The surface this antibody Fv covered was a short helix, the loop after it and a neighbouring patch of β-sheet on a DUF2007 domain-containing protein from Bacteroidota. All structures here, and every gain, loss or unchanged result, were computed rather than measured.

Target: MAADELIHIYSGSFLNAQFVANVLDENNIKCMVKDDYQNSIIAGWVSPGSENSVRVFVAKKDVEAAKEVIKNARD

Starting Fv: VH: EVQLVQSGAEVKKPGSSVKVSCKASGYTSNDYYSHWVRQAPGQSLEWIGYIDAPEGETDYNQKFKNRATLTVDNPTNTAYMELSSLRSEDTAFYYCVNIKDAHDYWGQGTLVTVSS VL: DIQLTQSPSTLSASVGDRVTITCRASESVIDRGYNLLTWFQQKPGKAPKLLMYAASNLQSGVPSRFSGSGSGTEFTLTISSLQPDDFATYYCQQSRSNPISFGQGTKVEVK

A model of the two together, with the target as the first chain:
Amino acid sequence: MAADELIHIYSGSFLNAQFVANVLDENNIKCMVKDDYQNSIIAGWVSPGSENSVRVFVAKKDVEAAKEVIKNARD
Amino acid sequence: EVQLVQSGAEVKKPGSSVKVSCKASGYTSNDYYSHWVRQAPGQSLEWIGYIDAPEGETDYNQKFKNRATLTVDNPTNTAYMELSSLRSEDTAFYYCVNIKDAHDYWGQGTLVTVSS
Amino acid sequence: DIQLTQSPSTLSASVGDRVTITCRASESVIDRGYNLLTWFQQKPGKAPKLLMYAASNLQSGVPSRFSGSGSGTEFTLTISSLQPDDFATYYCQQSRSNPISFGQGTKVEVK
Repeated sequence: MAADELIHIYSGSFLNAQFVANVLDENNIKCMVKDDYQNSIIAGWVSPGSENSVRVFVAKKDVEAAKEVIKNARD
Repeated sequence: EVQLVQSGAEVKKPGSSVKVSCKASGYTSNDYYSHWVRQAPGQSLEWIGYIDAPEGETDYNQKFKNRATLTVDNPTNTAYMELSSLRSEDTAFYYCVNIKDAHDYWGQGTLVTVSS
Repeated sequence: DIQLTQSPSTLSASVGDRVTITCRASESVIDRGYNLLTWFQQKPGKAPKLLMYAASNLQSGVPSRFSGSGSGTEFTLTISSLQPDDFATYYCQQSRSNPISFGQGTKVEVK
């Protein structure tokens, strides 16, 4: 696989982001999931009250396919 | 190497607006949070709000909600803070503080002086 | 709004002294089991530098003579043996609630 920049394509709660990651996996699209809450604690600045702190990333080449897959799954 | 560079010092009249920029370099992904704080000379820090990138979601200190506007330009990793209806009490150093991964990064500060 | 009150406001000390600064919050700063209380150091003309996160965790690159303790509403920052580089103003900050807020500062100055 080419080493591409990771592009943010989704933010949500832990459960919603895990659902998205599972859907991408079912469609053979690799993704990375980051938990911004844990990182923000270490950085010393937490965004109060945010529930949408989990982000999903895909390789640049997969961005359009990933968006389509997510859109279809949420219908 | 991550760096934040803010726009230069401003001298403003009461009732006008100021827009301070904060350009980030050295990032390896397009996501971050940009907080804005200010510090009047000899005083403590005061939080204005934050904006996340790339989504552009904002949250404001209620004190500033009607006068402050936070925006981002995603292609350039540049955040902006605009403060309107300026008063002499708004004279302060304005800092951007970007939260990137597990680290806070500070701009150099922008002095905004409001005087008649 | 969560108010943070530091004491003392000014502290005169000599190199080698043990220095203790307190921060009291008007309400608990705990969120999901974490104390969202950060300590900063600021020198004149410079942006603040993060020293401690989550009350007691030393940030990377910060000397081990700095330590933090406390939970909920009462916190301390301790410098075990003050060094020349440590003369500065120290701020506590909470990010549990909007607005994120700071203590009024503690200036540590040469005796």

Numbering is sequential along each chain. Antibody residues carry HC (heavy chain) or LC (light chain), and unprefixed residues belong to the target.

At the start, the target's Trp45 sat between the two chains, surrounded by side chains including HC Val37, HC Val97, HC Trp106, LC Phe40 and LC Phe102. Acidic HC residues faced Lys34 and Arg55 on the sheet, while the LC covered much of the helix. Each variant was built on and compared with the template, meaning the best design so far.

HC Tyr33Phe/LC Asp31Gln ranked about level with the template. Removing the hydroxyl in CDR-H1 cost a hydrogen bond to Asp36, although the ring stayed against it and also met Ser47. The CDR-L1 glutamine still hydrogen-bonded to Tyr37, but CDR-L3 lost its packing against Pro48.

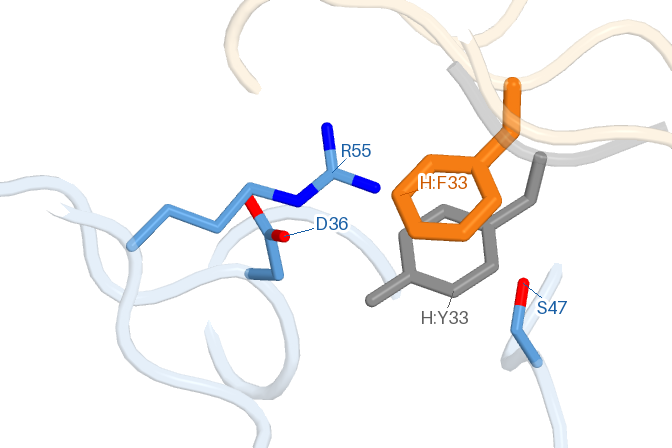
HC Tyr33Phe with Asp36, Ser47 and Arg55, showing the old side chain in gray, the new one in orange and target residues in blue. Only one of the repeated predictions is pictured each time, with dashes for its possible hydrogen bonds; the text follows the consensus of the predictions, so the two can differ.

With HC Pro54Ser/HC Val97Leu/LC Ser95Arg, predicted binding was far weaker. The original residues had touched His8, Trp45 and the Trp45–Val46 stretch, respectively. The variant could not be placed reliably on the target, so crowding around Trp45 by the larger side chains was only a possible explanation.

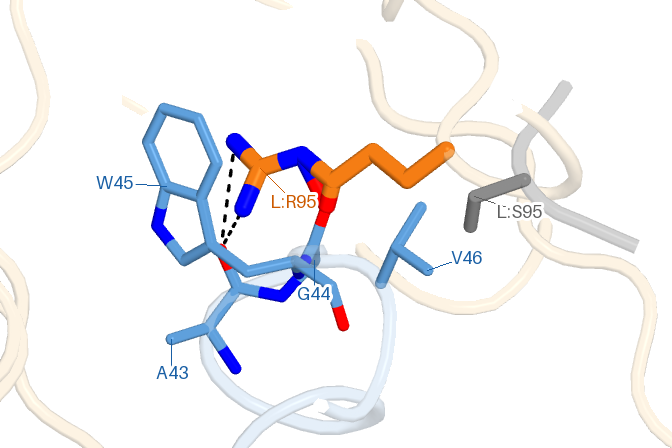
LC Ser95Arg with Ala43, Gly44, Trp45 and Val46.

HC Asp31Gly/HC Glu55Leu/LC Ser95Arg ranked far worse and gave no trustworthy complex. It removed the acids that had paired with Lys34 and Arg55, plus the serine that had bonded to the Val46 backbone. Appearing in both setbacks made LC Arg95 a suspect, but it was never tested alone.

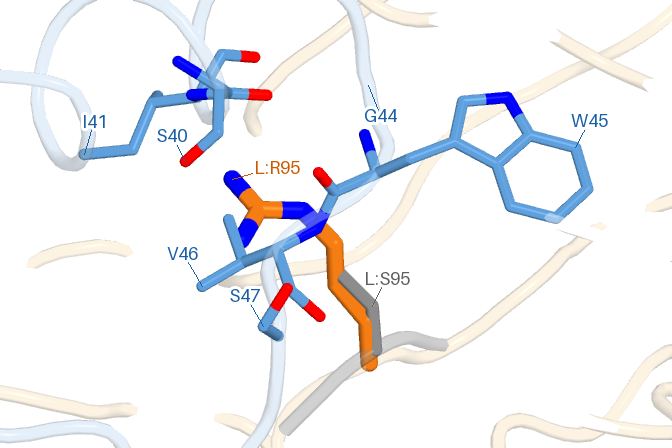
LC Ser95Arg overlaid on the template's pose, with Ser40, Ile41 and Gly44 through Ser47.

The single replacement HC Asp104Ser left predicted binding essentially unchanged. This CDR-H3 aspartate had rested against Trp45, whereas serine only grazed it and Ala43. New CDR-H1 contacts with Leu6 and Ile7 may have offset any loss.

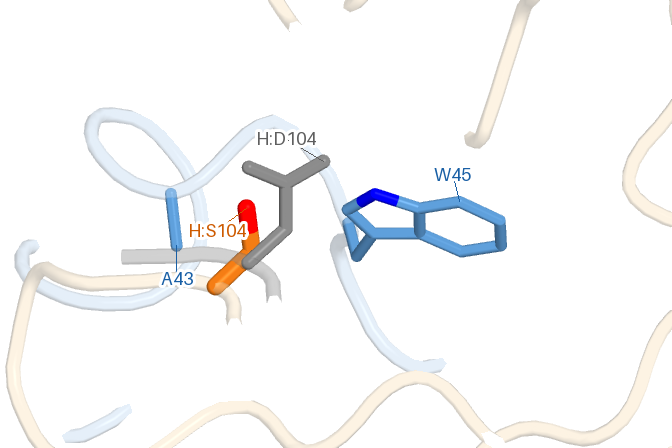
HC Asp104Ser beside Ala43 and Trp45.

For HC Glu55Thr/LC Tyr53Glu, the ranking hardly moved. Threonine in CDR-H2 still touched His8 but gave up the hydrogen bonds to His8 and Ser11 and the salt bridge to Arg55. The LC framework glutamate kept contact with Ile42 and lost Ile41. HC Glu55 therefore looked dispensable, perhaps because HC Asp52 also paired with Arg55.

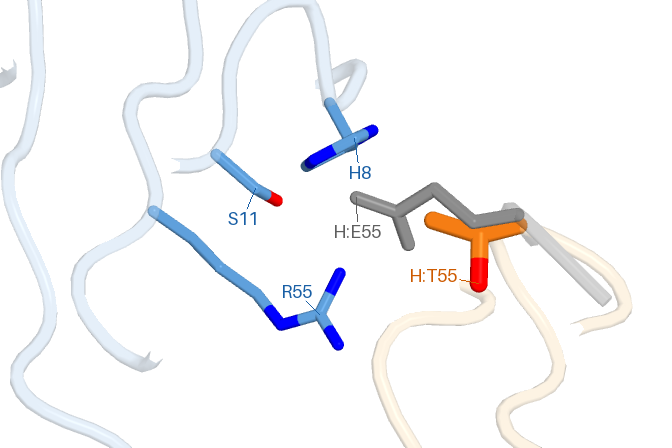
HC Glu55Thr with His8, Ser11 and Arg55.

HC Asn30Thr/HC Ile99Gln/HC Asp104Ser came out about even. HC position 30 remained peripheral. In CDR-H3, glutamine traded isoleucine's Trp45 contact for Ser40, and serine bonded to the Ala43 backbone, while LC Gln59 lost its bond to the Ile42 backbone.

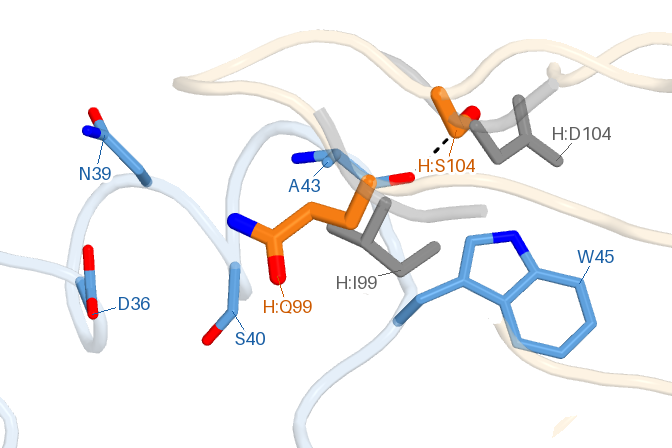
HC Ile99Gln/HC Asp104Ser with Ser40, Ala43 and Trp45.

HC Tyr50Asp/HC Asp104Glu made no appreciable difference to predicted binding. Both replacements exchanged packing for hydrogen bonding, the first with Ser47 and the second with Trp45. Burying a carboxylate means stripping away its water, which may have cancelled the benefit of those bonds.

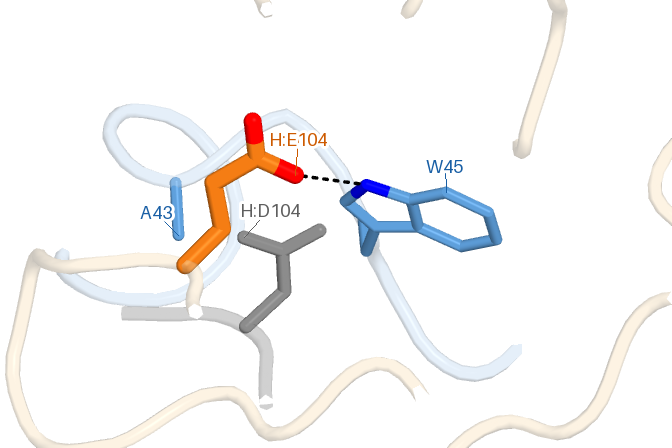
HC Asp104Glu near Ala43 and Trp45.

LC Thr38Asn/LC Ser97Met ranked much like the template. Asparagine reproduced threonine's packing and hydrogen bond at the Gly44 backbone, suggesting that either small polar residue could serve. Methionine in CDR-L3, like the serine before it, merely brushed Pro48.

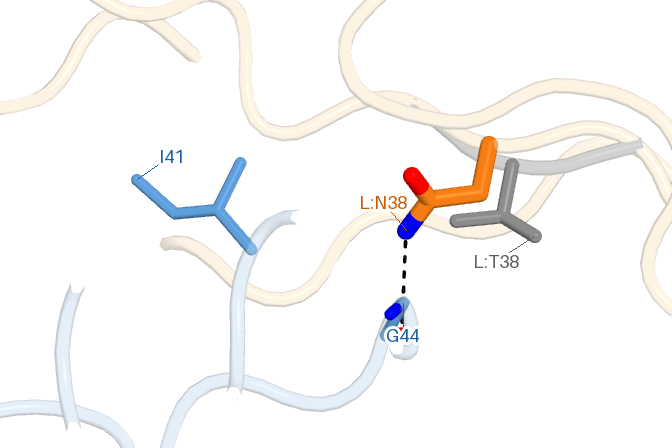
LC Thr38Asn with Ile41 and Gly44.

After HC Ile99Thr/HC Asp104Gly, predicted binding was about the same. Threonine, β-branched like isoleucine, preserved the contacts with Ala43 and Trp45. Glycine gave up the aspartate's Trp45 contact, another sign that the side chain at HC position 104 mattered little.

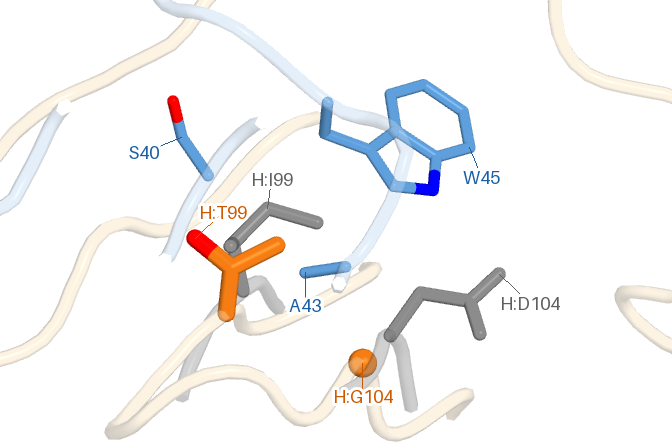
HC Ile99Thr/HC Asp104Gly with Ser40, Ala43 and Trp45.

HC Ile99Arg/LC Ser97Asp was neutral in the ranking. Arginine reached Asp36 for a salt bridge while still lying against Ala43 and Trp45, and the new aspartate stayed at the fringe of Pro48. LC Thr38 lost its bond to Gly44, however, so the added charge pair may have been part of a trade.

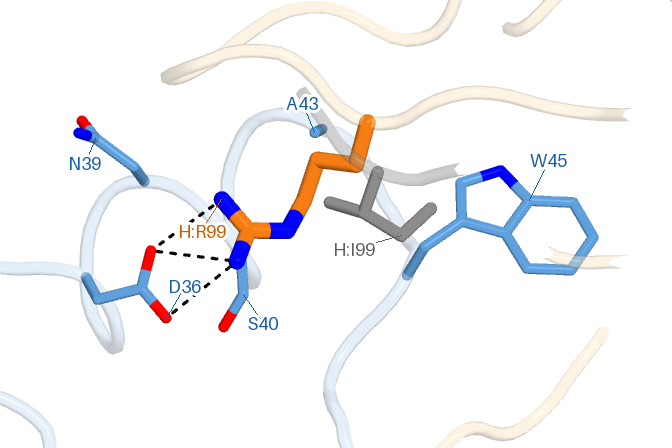
HC Ile99Arg with Asp36, Ser40, Ala43 and Trp45.

HC Ile99Lys/HC Ala102Met made predicted binding much weaker, with no dependable model of the complex. The isoleucine had touched Ala43 and Trp45, and the alanine had sat against Asn39 and Ile42 on the helix. Since HC position 99 had tolerated glutamine, threonine and arginine, methionine's bulk seemed the likelier cause, though lysine could not be cleared.

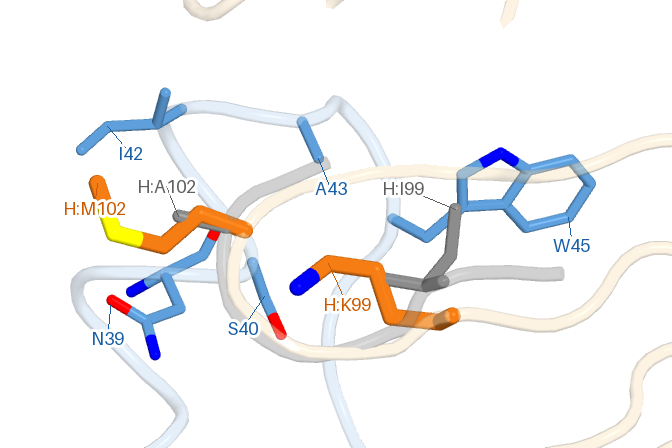
HC Ile99Lys/HC Ala102Met with Asn39, Ile42, Ala43 and Trp45.

The variant HC Tyr33Arg/HC Tyr50Thr/LC Ser95Asn ranked roughly the same. Losing the tyrosines left only glancing contacts from those positions to Asp36 and Ser47. Asparagine retained serine's interactions and added a bond to the Gly44 backbone as LC Gln93 lost its own. LC position 95 apparently had room for a modest polar side chain.

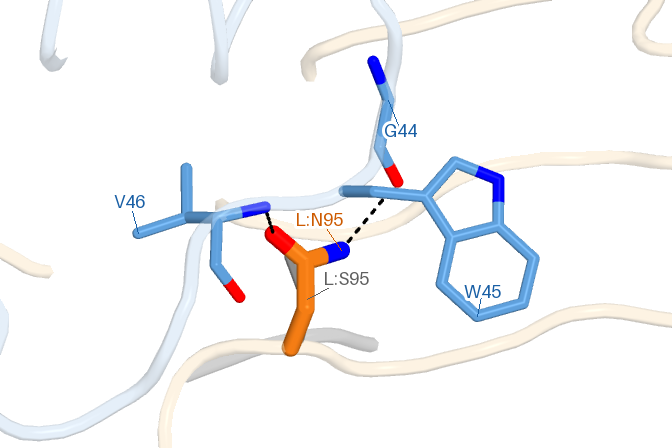
LC Ser95Asn with Gly44, Trp45 and Val46.

HC Ser29Asp/HC Glu57Lys/LC Gln93His ranked better and became the template. In CDR-H1, aspartate turned a hydrogen bond with Lys34 into a salt bridge and also touched Leu6. The CDR-L3 histidine exchanged a bond to Gly44 for packing against Trp45, while HC position 57 had no consistent contact before or after. Elsewhere, HC Asp31 gained a salt bridge to Arg55. Better charge pairing and a snugger tryptophan pocket were both plausible reasons, but no replacement was isolated.

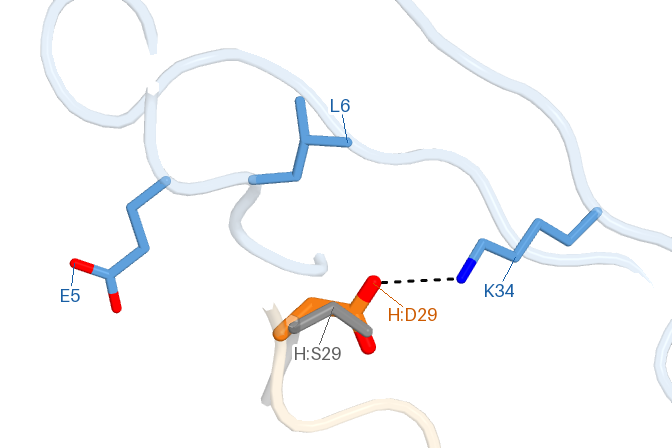
HC Ser29Asp with Glu5, Leu6 and Lys34.

On that template, HC Pro54Asp/HC Ile99Thr brought no clear change in rank. Aspartate replaced proline's packing with a hydrogen bond to His8 and a salt bridge to Arg55. Threonine touched Ala43 as well as Trp45, and HC His35 lost a bond to Ser47. Arg55 already had acidic partners, so another may have added little.

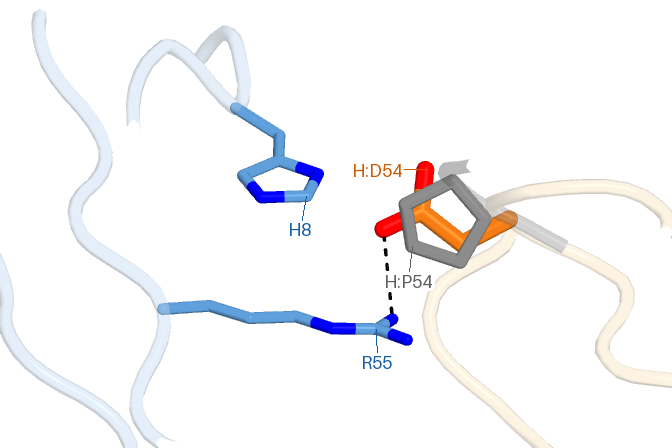
HC Pro54Asp with His8 and Arg55.

HC Tyr33Phe/LC Asp31Gln, tried again on the current template, gave stronger predicted binding and was carried forward. Phenylalanine again lost the Asp36 hydrogen bond, but now touched Ser50 alongside Asp36 and Ser47. Glutamine packed and hydrogen-bonded with both Tyr37 and Glu51, where aspartate had engaged only Tyr37, and LC Arg32 bonded to the Glu51 backbone. The Ser50 and Glu51 contacts had not appeared in the earlier attempt, which may explain why the same pair fared differently.

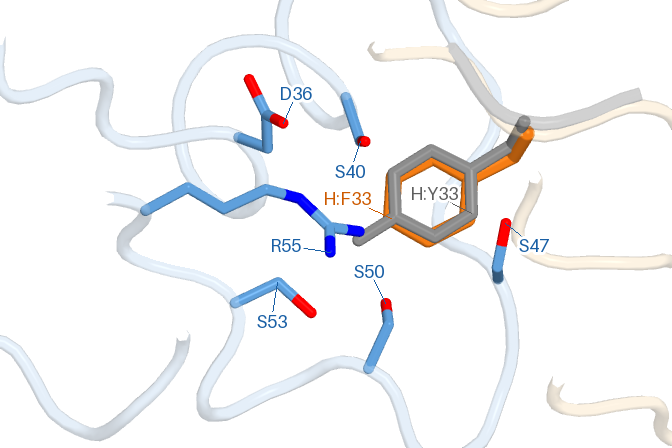
HC Tyr33Phe with Asp36, Ser47, Ser50 and nearby target residues.

HC Pro54Ile alone ranked better and was kept in the template. Proline had touched His8, while isoleucine reached both His8 and Phe57, with no contact changes elsewhere. The gain probably came from covering more of this aromatic patch on the sheet, which the earlier aspartate had not done.

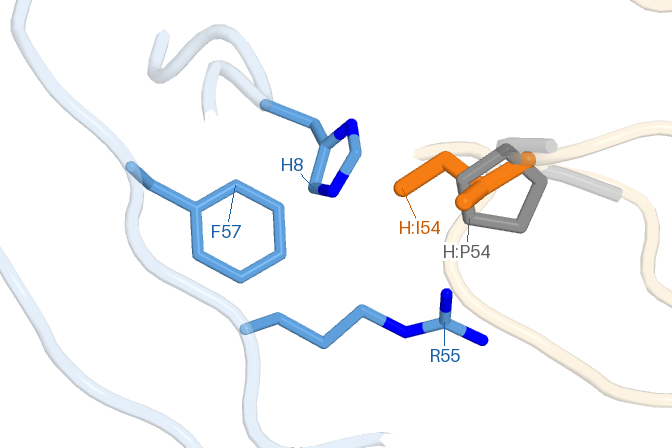
HC Pro54Ile with His8, Arg55 and Phe57.

With HC Ile99Leu/HC Asp101Glu, the design ranked far worse. Leucine kept the Trp45 contact but lost Ser40, and glutamate preserved the salt bridge to Lys34. The LC lost some packing against Ile41 and Glu51, while new contacts formed with Tyr37 and Pro48. These modest shifts did not explain so large a drop.

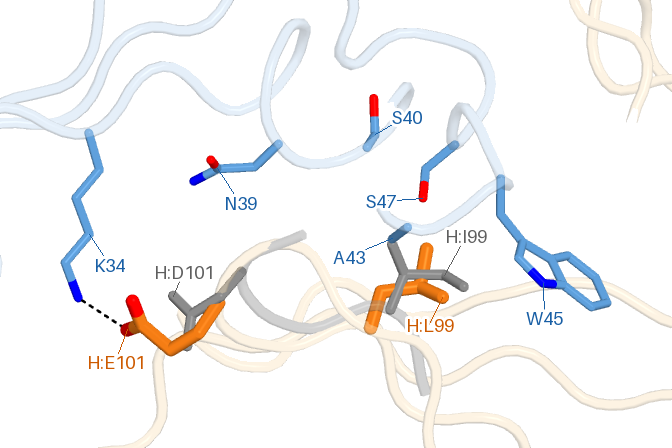
HC Ile99Leu/HC Asp101Glu with Lys34, Asn39, Ser40 and Trp45.

The best design overall carried HC Ser29Asp/HC Tyr33Phe/HC Pro54Ile/HC Glu57Lys and LC Asp31Gln/LC Gln93His. It ranked far better than the start and had a confidently modelled interface, in which HC Lys57 now bonded to the Gly49 backbone.

Final Fv: VH: EVQLVQSGAEVKKPGSSVKVSCKASGYTDNDYFSHWVRQAPGQSLEWIGYIDAIEGKTDYNQKFKNRATLTVDNPTNTAYMELSSLRSEDTAFYYCVNIKDAHDYWGQGTLVTVSS VL: DIQLTQSPSTLSASVGDRVTITCRASESVIQRGYNLLTWFQQKPGKAPKLLMYAASNLQSGVPSRFSGSGSGTEFTLTISSLQPDDFATYYCHQSRSNPISFGQGTKVEVK

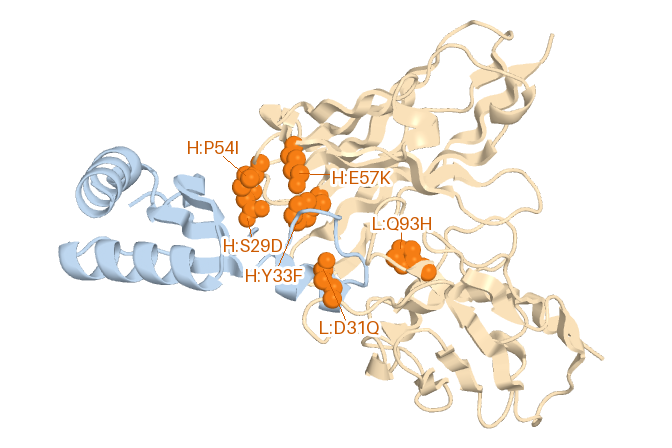
The final complex, with the target pale blue, the antibody pale orange and side chains that differ from the start as orange spheres.

For this target, the predictions favored a largely hydrophobic, aromatic pocket around Trp45, lined by HC His35, HC Val37, HC Val97, HC Trp106, LC Phe40, LC His93 and LC Phe102. Beside it, small polar residues at LC positions 38 and 95 held the backbone of Gly44 and Val46. On the sheet, the favored design placed acids at HC positions 29, 31, 52 and 101 against Lys34 and Arg55, with a branched hydrophobe at HC position 54 spanning His8 and Phe57. HC Phe33 and LC Gln31 helped as a pair, in the background where they reached Ser50 and Glu51.

The predictions argued against combinations containing arginine at LC position 95 or methionine in place of HC Ala102, and even against the conservative-looking HC Ile99Leu/HC Asp101Glu. Variants that added polar bonds at HC positions 50, 54, 99 or 104 ranked no better, so the safer modelled choice was to preserve the tryptophan pocket and those acids while extending nonpolar contact across the sheet.